Designing a nanobody against a Sphingomonas glyoxalase

Target, glyoxalase from Sphingomonas sp. Leaf22: MLSHVTVGVNDVEQARRFYGPILDVLGLKPRFADAAWAGWQPPAGDRPLFIVTRPFDGGEAAVGNGQMIALLADKRATVDRCHALAMQLGGTDAGQPGVRPHYHPDYYGAYFRDPDGNKLCVCCHLPE

Starting nanobody, numbered sequentially along the chain: EVQLVESGGGLVQAGGSLRLSCVASGIDVNINGMAWYRQPPGNERDWVATIRGGNLFYADSVKGRFTVSRDNAKNTLYLQMNSLEPEDTATYYCWDPLGNIWGQGTLVTVSS

Predicted structure:
């Protein structure tokens, strides 16, 4: 059970401009924001949180090889919209929206990187 | 039970100083981001300062005048407010953003 996840960023305000619209489409609500970090909570319930943060030690954020956070969408159109927003807001493509049958027949996912290079996925597991 | 209790508010003349305290109980010492917010009369709560992992962050409006600090042995967060201005009049809250725990607030009134 996840309490929260953190994504390391160098500029929290820039990260909020990137993640804010994307997470809003996924139904997450802002919970806190300041110069050190910002967090979003689910539409119902308290956890898990999605957090962007300056690193705890005050150093520069670094991307871990093999790290990726996948966010769940309830329909394929939401996956498409999140990826399109990521492209508009300064992210980079890491996998166009589409079915990926090697996971399972209904998997529909899109992948992108935020401005700091962190890899994200938005995916839907439901048939359409 | 997690509680945050602020104290130290009051009436002060412009140019004066106050130190606010926030005593915490029930919070895990590994929760590492604590913040001060303030709510001016008739306005929304605004971020003031954050202490996280030994790093200090301040809103532009208070930089150079306010200092946040923490005494881990007393489980207490402090906000030292110097060179107070009438615009600093607000109810001040301490907040654990990760736990979503607010204190009850302490009123600071800065008269001209």
């Amino acid at each position: 059970m996840l309490s929260h996840v953190t994504v390391g960023v160098n500029d929290v305000e820039q990260a909020r401009r990137f993640y804010g619209p994307i997470l809003d489409v996924l139904g997450l609500k802002p919970r806190f924001a300041d110069a050190a970090w910002a967090g979003w909570q689910p539409p119902a319930g308290d956890r898990p949180l999605f957090i962007v943060t300056r690193p705890f030690d005050g150093g520069e954020a670094a991307v871990g090889n093999g790290q990726m956070i996948a966010l769940l969408a309830d329909k394929r159109a939401t996956v498409d919209r999140c990826h399109a927003l990521a492209m508009q807001l300064g992210g980079t493509d890491a996998g166009q929206p589409g079915v990926r049958p090697h996971y399972h027949p209904d998997y529909y996912g899109a992948y992108f990187r935020d401005p700091d290079g962190n890899k994200l996925c938005v995916c839907c597991h439901l048939p359409e | 039970e997690v509680q945050l209790v602020e104290s130290g508010g009051g009436l002060v003349q412009a140019g004066g100083s106050l130190r606010l305290s926030c005593v915490a109980s029930g919070i895990d010492v590994n929760i590492n981001g604590m913040a001060w917010y303030r709510q001016p009369p008739g306005n929304e709560r605004d971020w003031v300062a954050t202490i996280r992992g030994g790093n200090l962050f301040y809103a532009d409006s208070v930089k150079g005048r306010f200092t946040v600090s923490r005494d881990n042995a007393k489980n207490t967060l402090y906000l030292q407010m110097n060179s107070l201005e009438p615009e600093d009049t607000a109810t001040y809250y301490c907040w654990d953003p990760l736990g979503n725990i607010w204190g009850q607030g302490t009123l600071v009134t800065v008269s001209s």

Nothing was assayed; all structures and effects on binding were predicted by a model.

1. The first round tried R52K/F57L/P97A. Binder R52 lay against target W37 and F56 and hydrogen-bonded to T53 and the R54 backbone. Binder F57 touched target A35 and A36, while binder P97 met target R31, F32 and W37. Predicted affinity fell sharply relative to the start. No reliable pose emerged, and the loss could not be assigned to one change.

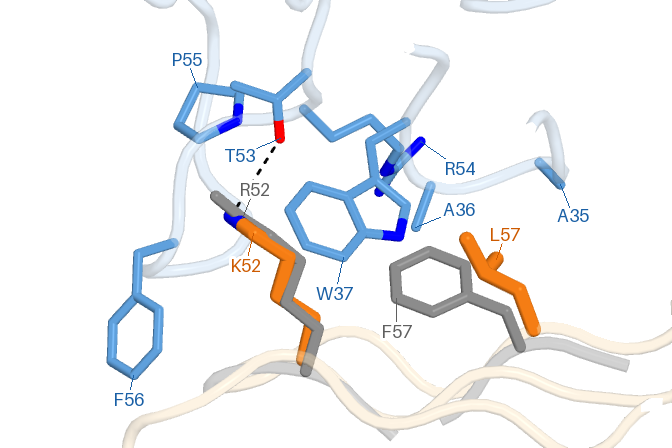
Binder R52K/F57L near target A35, A36, W37 and F56, with old side chains gray, new ones orange and target residues blue. Only one of the repeated predictions is pictured each time, with dashes for its possible hydrogen bonds; the text counts only contacts that most of the models share.

2. T50R replaced a CDR2 threonine that touched and hydrogen-bonded to target D34. There was reason to expect much weaker binding. The variant could not be placed with confidence. Although arginine can pair with aspartate, it was probably too long for this spot.

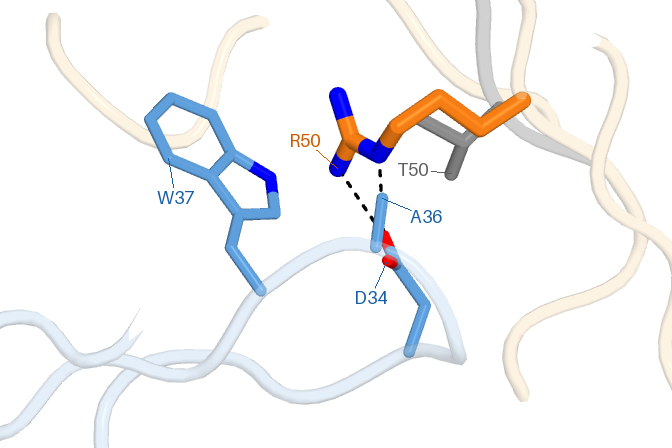
Binder T50R with target D34, A36 and W37.

3. R52G removed the CDR2 side chain that reached target W37, T53, R54 and F56. With this change, the nanobody was predicted to bind far worse. Its position became uncertain, plausibly because glycine offered neither packing against the aromatic rings nor side-chain hydrogen bonds.

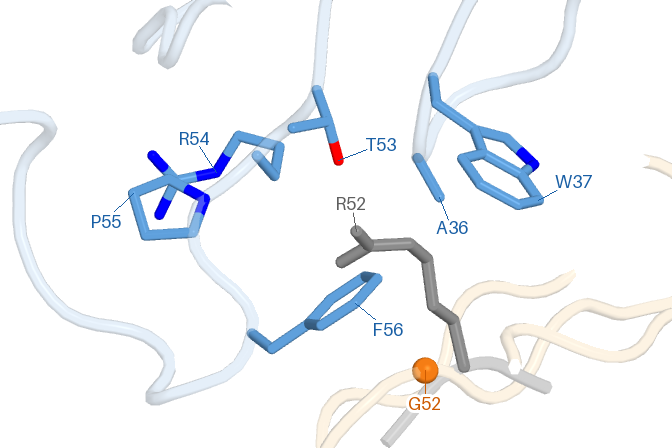
Binder R52G with target W37, T53, R54 and F56.

4. G33F put a ring on a CDR1 glycine that grazed target W37. Modelled against the target, the variant showed a large loss in affinity. No dependable complex resulted; there may have been no room for a bulky side chain.

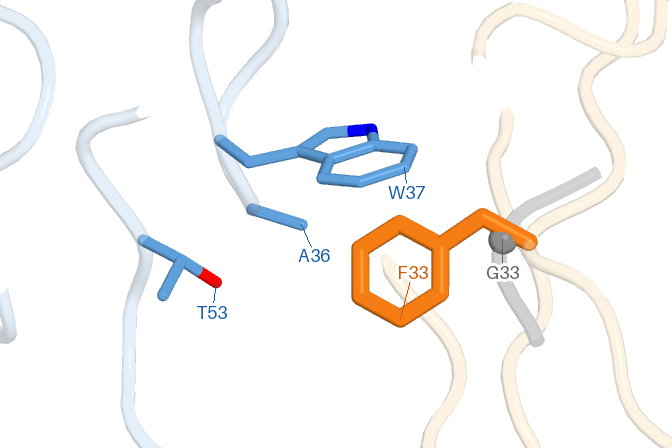
Binder G33F beside target A36, W37 and T53.

5. This round combined F57V/L98I/N100R. Binder F57 rested on target A35 and A36. In CDR3, L98 touched target H4 and used its backbone to hydrogen-bond to target R31 and R47, while binder N100 leaned on R31. Predicted affinity rose, and the variant became the running best.

Binder V57 and I98 kept the old contacts, with I98 also reaching target W37. Binder R100 formed a salt bridge with target D46, though it sat near the like charge of target R31. Elsewhere, binder G54 gained a backbone hydrogen bond to target F56, binder N55 switched its bond from F56 to target R54, and framework W47 lost its hydrogen bond to target D34. The salt bridge and added packing may have helped, but no change was tested alone.

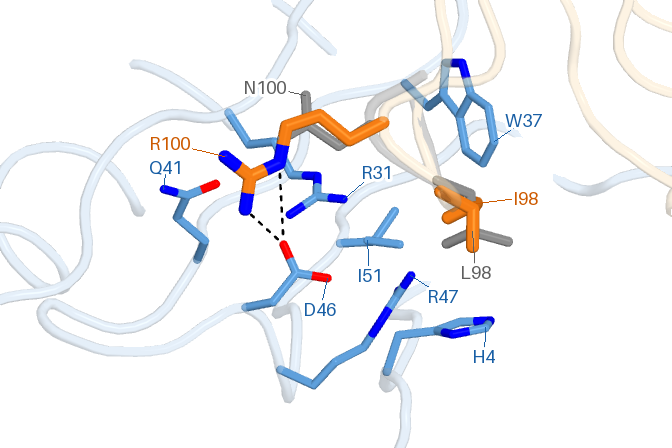
Binder L98I/N100R with target H4, R31, W37, D46 and R47.

6. R52L exchanged the arginine spanning target W37, T53, R54 and F56 for a shorter, nonpolar residue. Binding was expected to be much weaker than for the running best. No convincing pose was found, suggesting that hydrophobic bulk could not replace arginine's reach and hydrogen bonding.

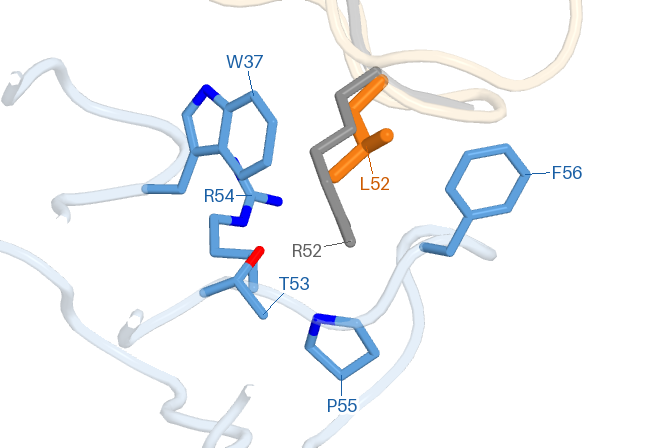
Binder R52L, laid onto the earlier design's pose, with target W37, T53 and F56.

7. In I31L/G33N/R52K, two CDR1 residues that brushed target F56 and W37, respectively, changed along with the arginine bonded to target T53 and R54. The model indicated that this nanobody would bind far worse. Its contacts were unresolved. Lysine kept the charge but lacked the flat guanidinium group, which may have mattered, as may crowding at binder position 33.

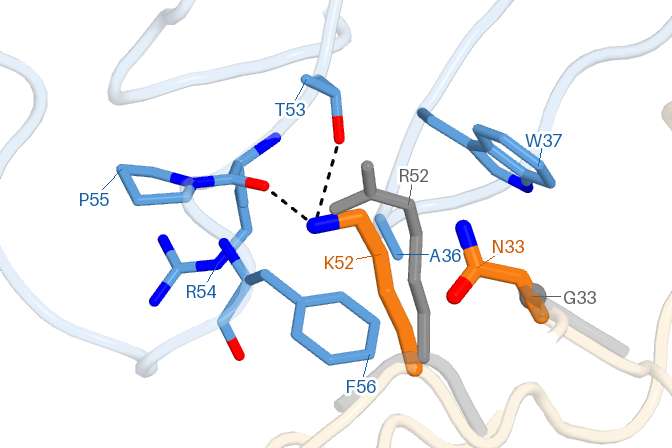
Binder R52K/G33N near target W37, T53, R54 and F56.

8. P97I altered the CDR3 proline that nestled against target F32 and W37 and hydrogen-bonded through its backbone to target R31. The computed result was a large loss in affinity. No trustworthy pose remained. Proline's compact ring probably both fitted the aromatic patch and held the loop in shape.

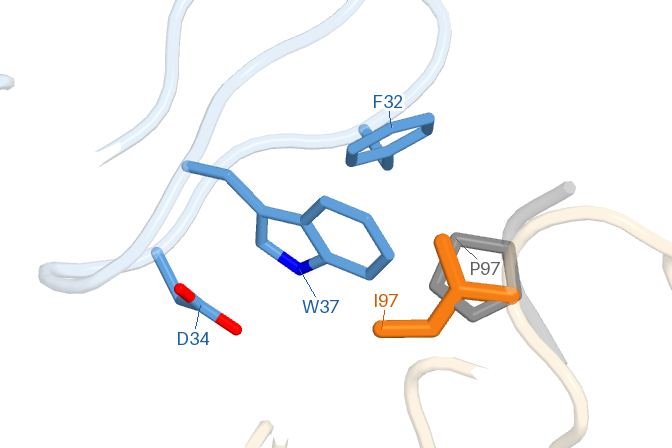
Binder P97I with target F32, D34 and W37.

9. The next round tried N30Y/T50N/N55Q. Binder N30 skimmed target F56, binder T50 bonded to target D34, and binder N55 bonded to target R54 and the P55 backbone. Predicted affinity dropped steeply. The variant had no clear placement; longer side chains at binder positions 50 and 55 might have misaligned the hydrogen bonds.

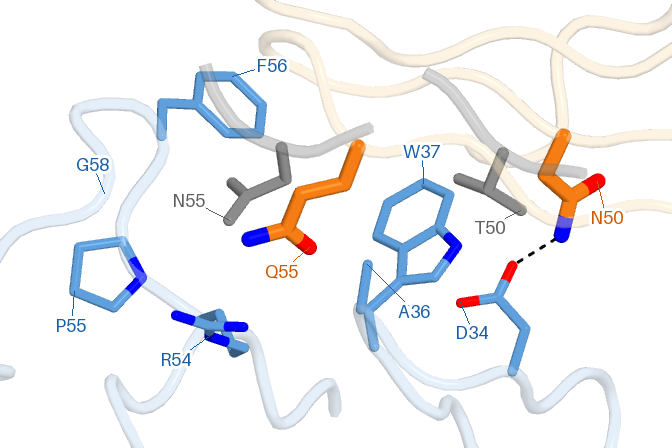
Binder N55Q/T50N near target D34, R54 and P55.

10. N30T/N32D changed two CDR1 asparagines, the first just reaching target F56 and the second lacking any steady contact. There was reason to expect much stronger binding, and both changes joined the running best. Binder T30 still only skimmed target F56, and binder D32 grazed target W37. These slight contacts did not explain the gain.

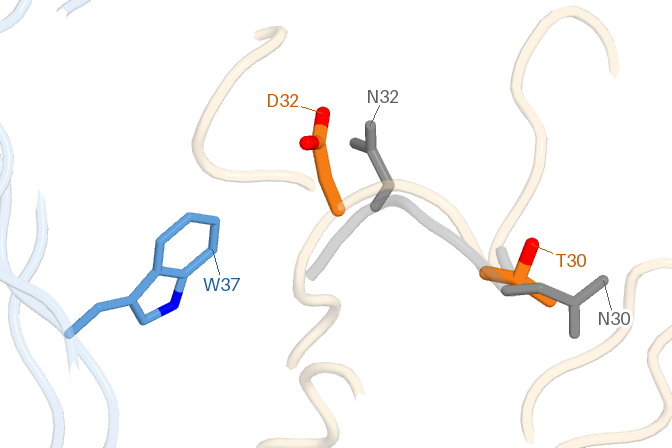
Binder N32D/N30T with target W37.

11. T50V/G54S/R100Y involved three polar links: binder T50 to target D34, the binder G54 backbone to target F56, and binder R100 to target D46. The nanobody was predicted to bind far worse. Binder V50 still touched D34 without a hydrogen bond, and binder Y100 lay on target R31 with no salt bridge. Binder S54 kept its backbone bond and added contact with target D57. The two lost links were the likeliest cause.

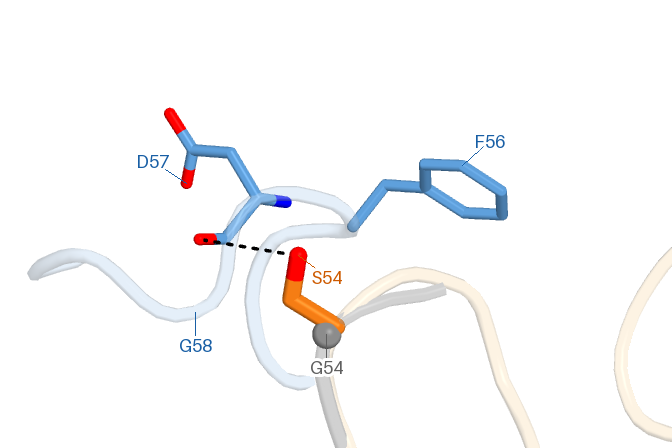
Binder G54S beside target F56, D57 and G58.

12. T50N/P97W/G99D replaced the threonine bonded to target D34, the proline on target F32 and W37, and a CDR3 glycine lightly touching target R31 and R47. Modelling gave a large loss in affinity and no reliable complex. Tryptophan may have been too bulky, though any of the changes could have contributed.

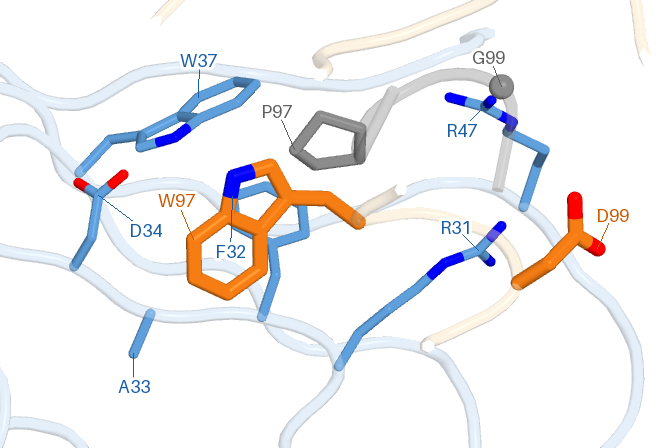
Binder P97W/G99D with target R31, F32, W37 and R47.

13. N55Y/V57Q changed the CDR2 asparagine bonded to target R54 and P55 and the valine covering target A35 and A36. Computed affinity fell far below that of the running best. The pose was uncertain. Tyrosine perhaps could not reproduce the short polar links, and glutamine may have suited the alanine patch poorly.

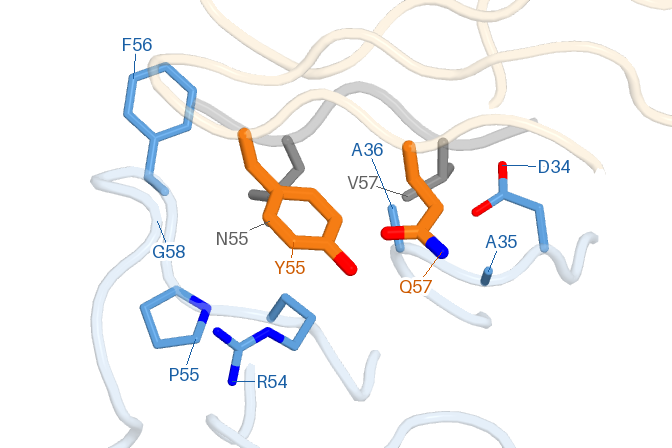
Binder N55Y/V57Q near target A35, A36, R54 and P55.

14. G33I/G53W/G54H enlarged three binder glycines. The first two brushed target W37 and F56, respectively, and the third shared a backbone hydrogen bond with F56. Much weaker binding was expected. The model settled on no firm arrangement, possibly because the added bulk crowded the interface or distorted the CDR2 turn.

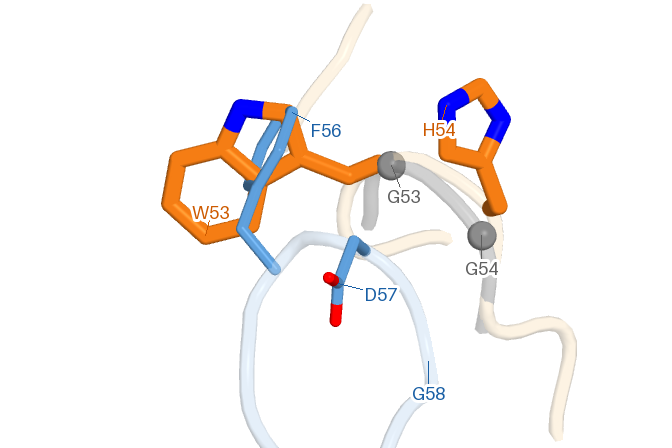
Binder G54H/G53W, laid onto the earlier design's pose, with target F56, D57 and G58.

15. G53L altered only the CDR2 glycine that lightly touched target F56. With leucine there, the nanobody was predicted to bind far worse. New contacts could not be assigned. Since glycine had touched so little, its value probably lay in its small size or backbone freedom.

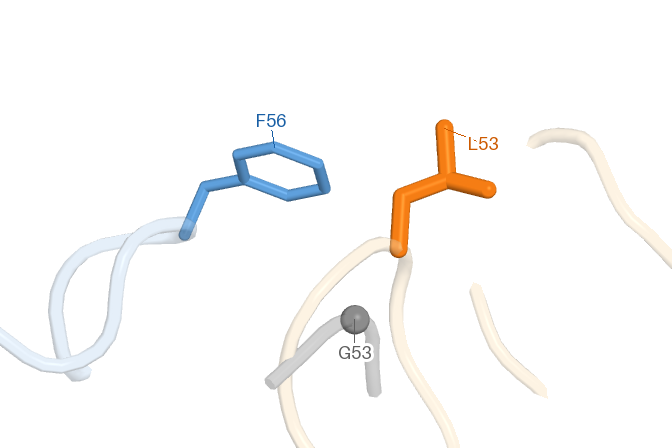
Binder G53L beside target F56.

16. R52V shortened the arginine that, in the running best, lay on target W37 and F56 and hydrogen-bonded to target T53. The variant showed a large loss in predicted affinity. Valine still touched both rings, and binder I98 gained contact with target I51, but the T53 bond was gone. As with leucine, nonpolar contact alone appeared insufficient.

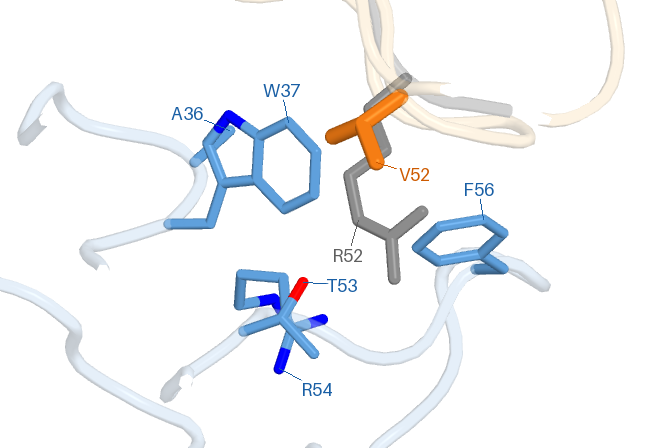
Binder R52V with target W37, T53 and F56.

17. G54K gave a long, positive side chain to the CDR2 glycine whose backbone paired with that of target F56. Predicted affinity rose, and the change was carried into the running best. Binder K54 preserved the backbone bond and rested against target D57. That packing, perhaps aided by opposite charges, could account for the gain, although no salt bridge was seen.

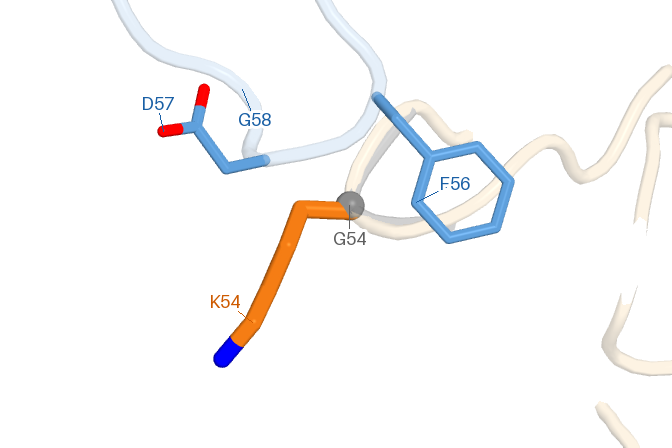
Binder G54K beside target F56, D57 and G58.

18. T50E put an acid in place of the threonine hydrogen-bonded to target D34. There was reason to expect far weaker binding. No credible pose emerged. Repulsion from D34 was plausible, but arginine had also fared badly, so size and the hydroxyl probably mattered beyond charge.

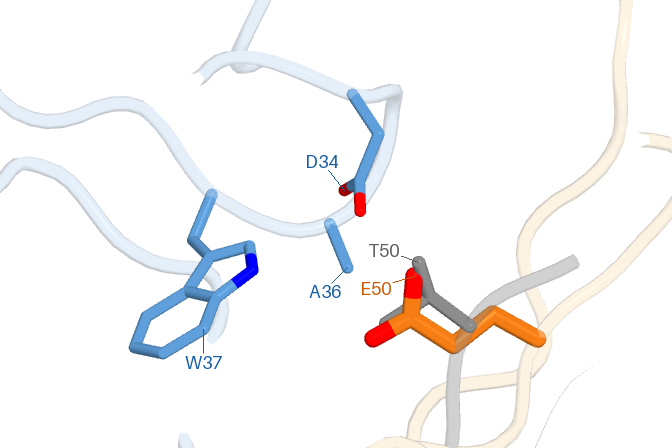
Binder T50E with target D34, A36 and W37.

The best design overall came from round 17. It carried N30T/N32D/G54K/F57V/L98I/N100R, had a confidently modelled interface, and was predicted to bind far better than the start.

Final nanobody: EVQLVESGGGLVQAGGSLRLSCVASGIDVTIDGMAWYRQPPGNERDWVATIRGKNLVYADSVKGRFTVSRDNAKNTLYLQMNSLEPEDTATYYCWDPIGRIWGQGTLVTVSS

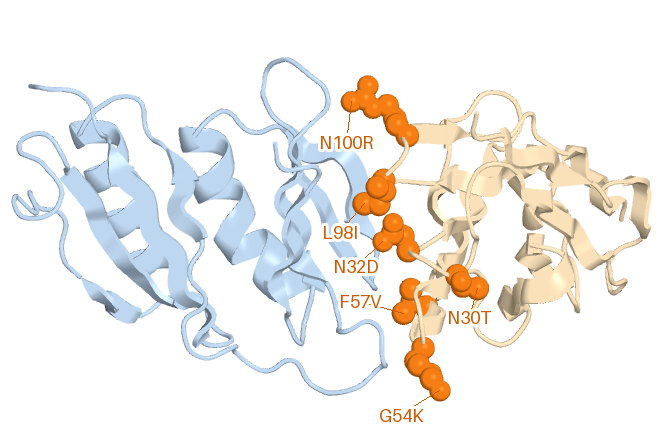
The whole final complex, with the target pale blue, the binder pale orange and side chains that differ from the start as orange spheres.

The predictions favored an interface carried by CDR2 and CDR3, supported by framework W47 on target D34 and A35. In CDR2, they favored threonine's small, hydroxyl-bearing side chain at 50 for target D34, and arginine at 52 to cover target W37 and F56 while bonding to T53. Lysine at binder position 54 suited target D57. In CDR3, proline at 97 suited target F32 and W37.

Other preferences rested on combined changes: asparagine at binder position 55 for target R54 and P55, a compact nonpolar residue at 57 for the target's alanine pair, isoleucine at 98 for target H4 and W37, arginine at 100 for target D46, and the T30/D32 pair in CDR1. The predictions argued against bulk at binder glycines 33 and 53, against replacing binder T50, R52 or P97, and against trading a hydrogen bond for packing alone.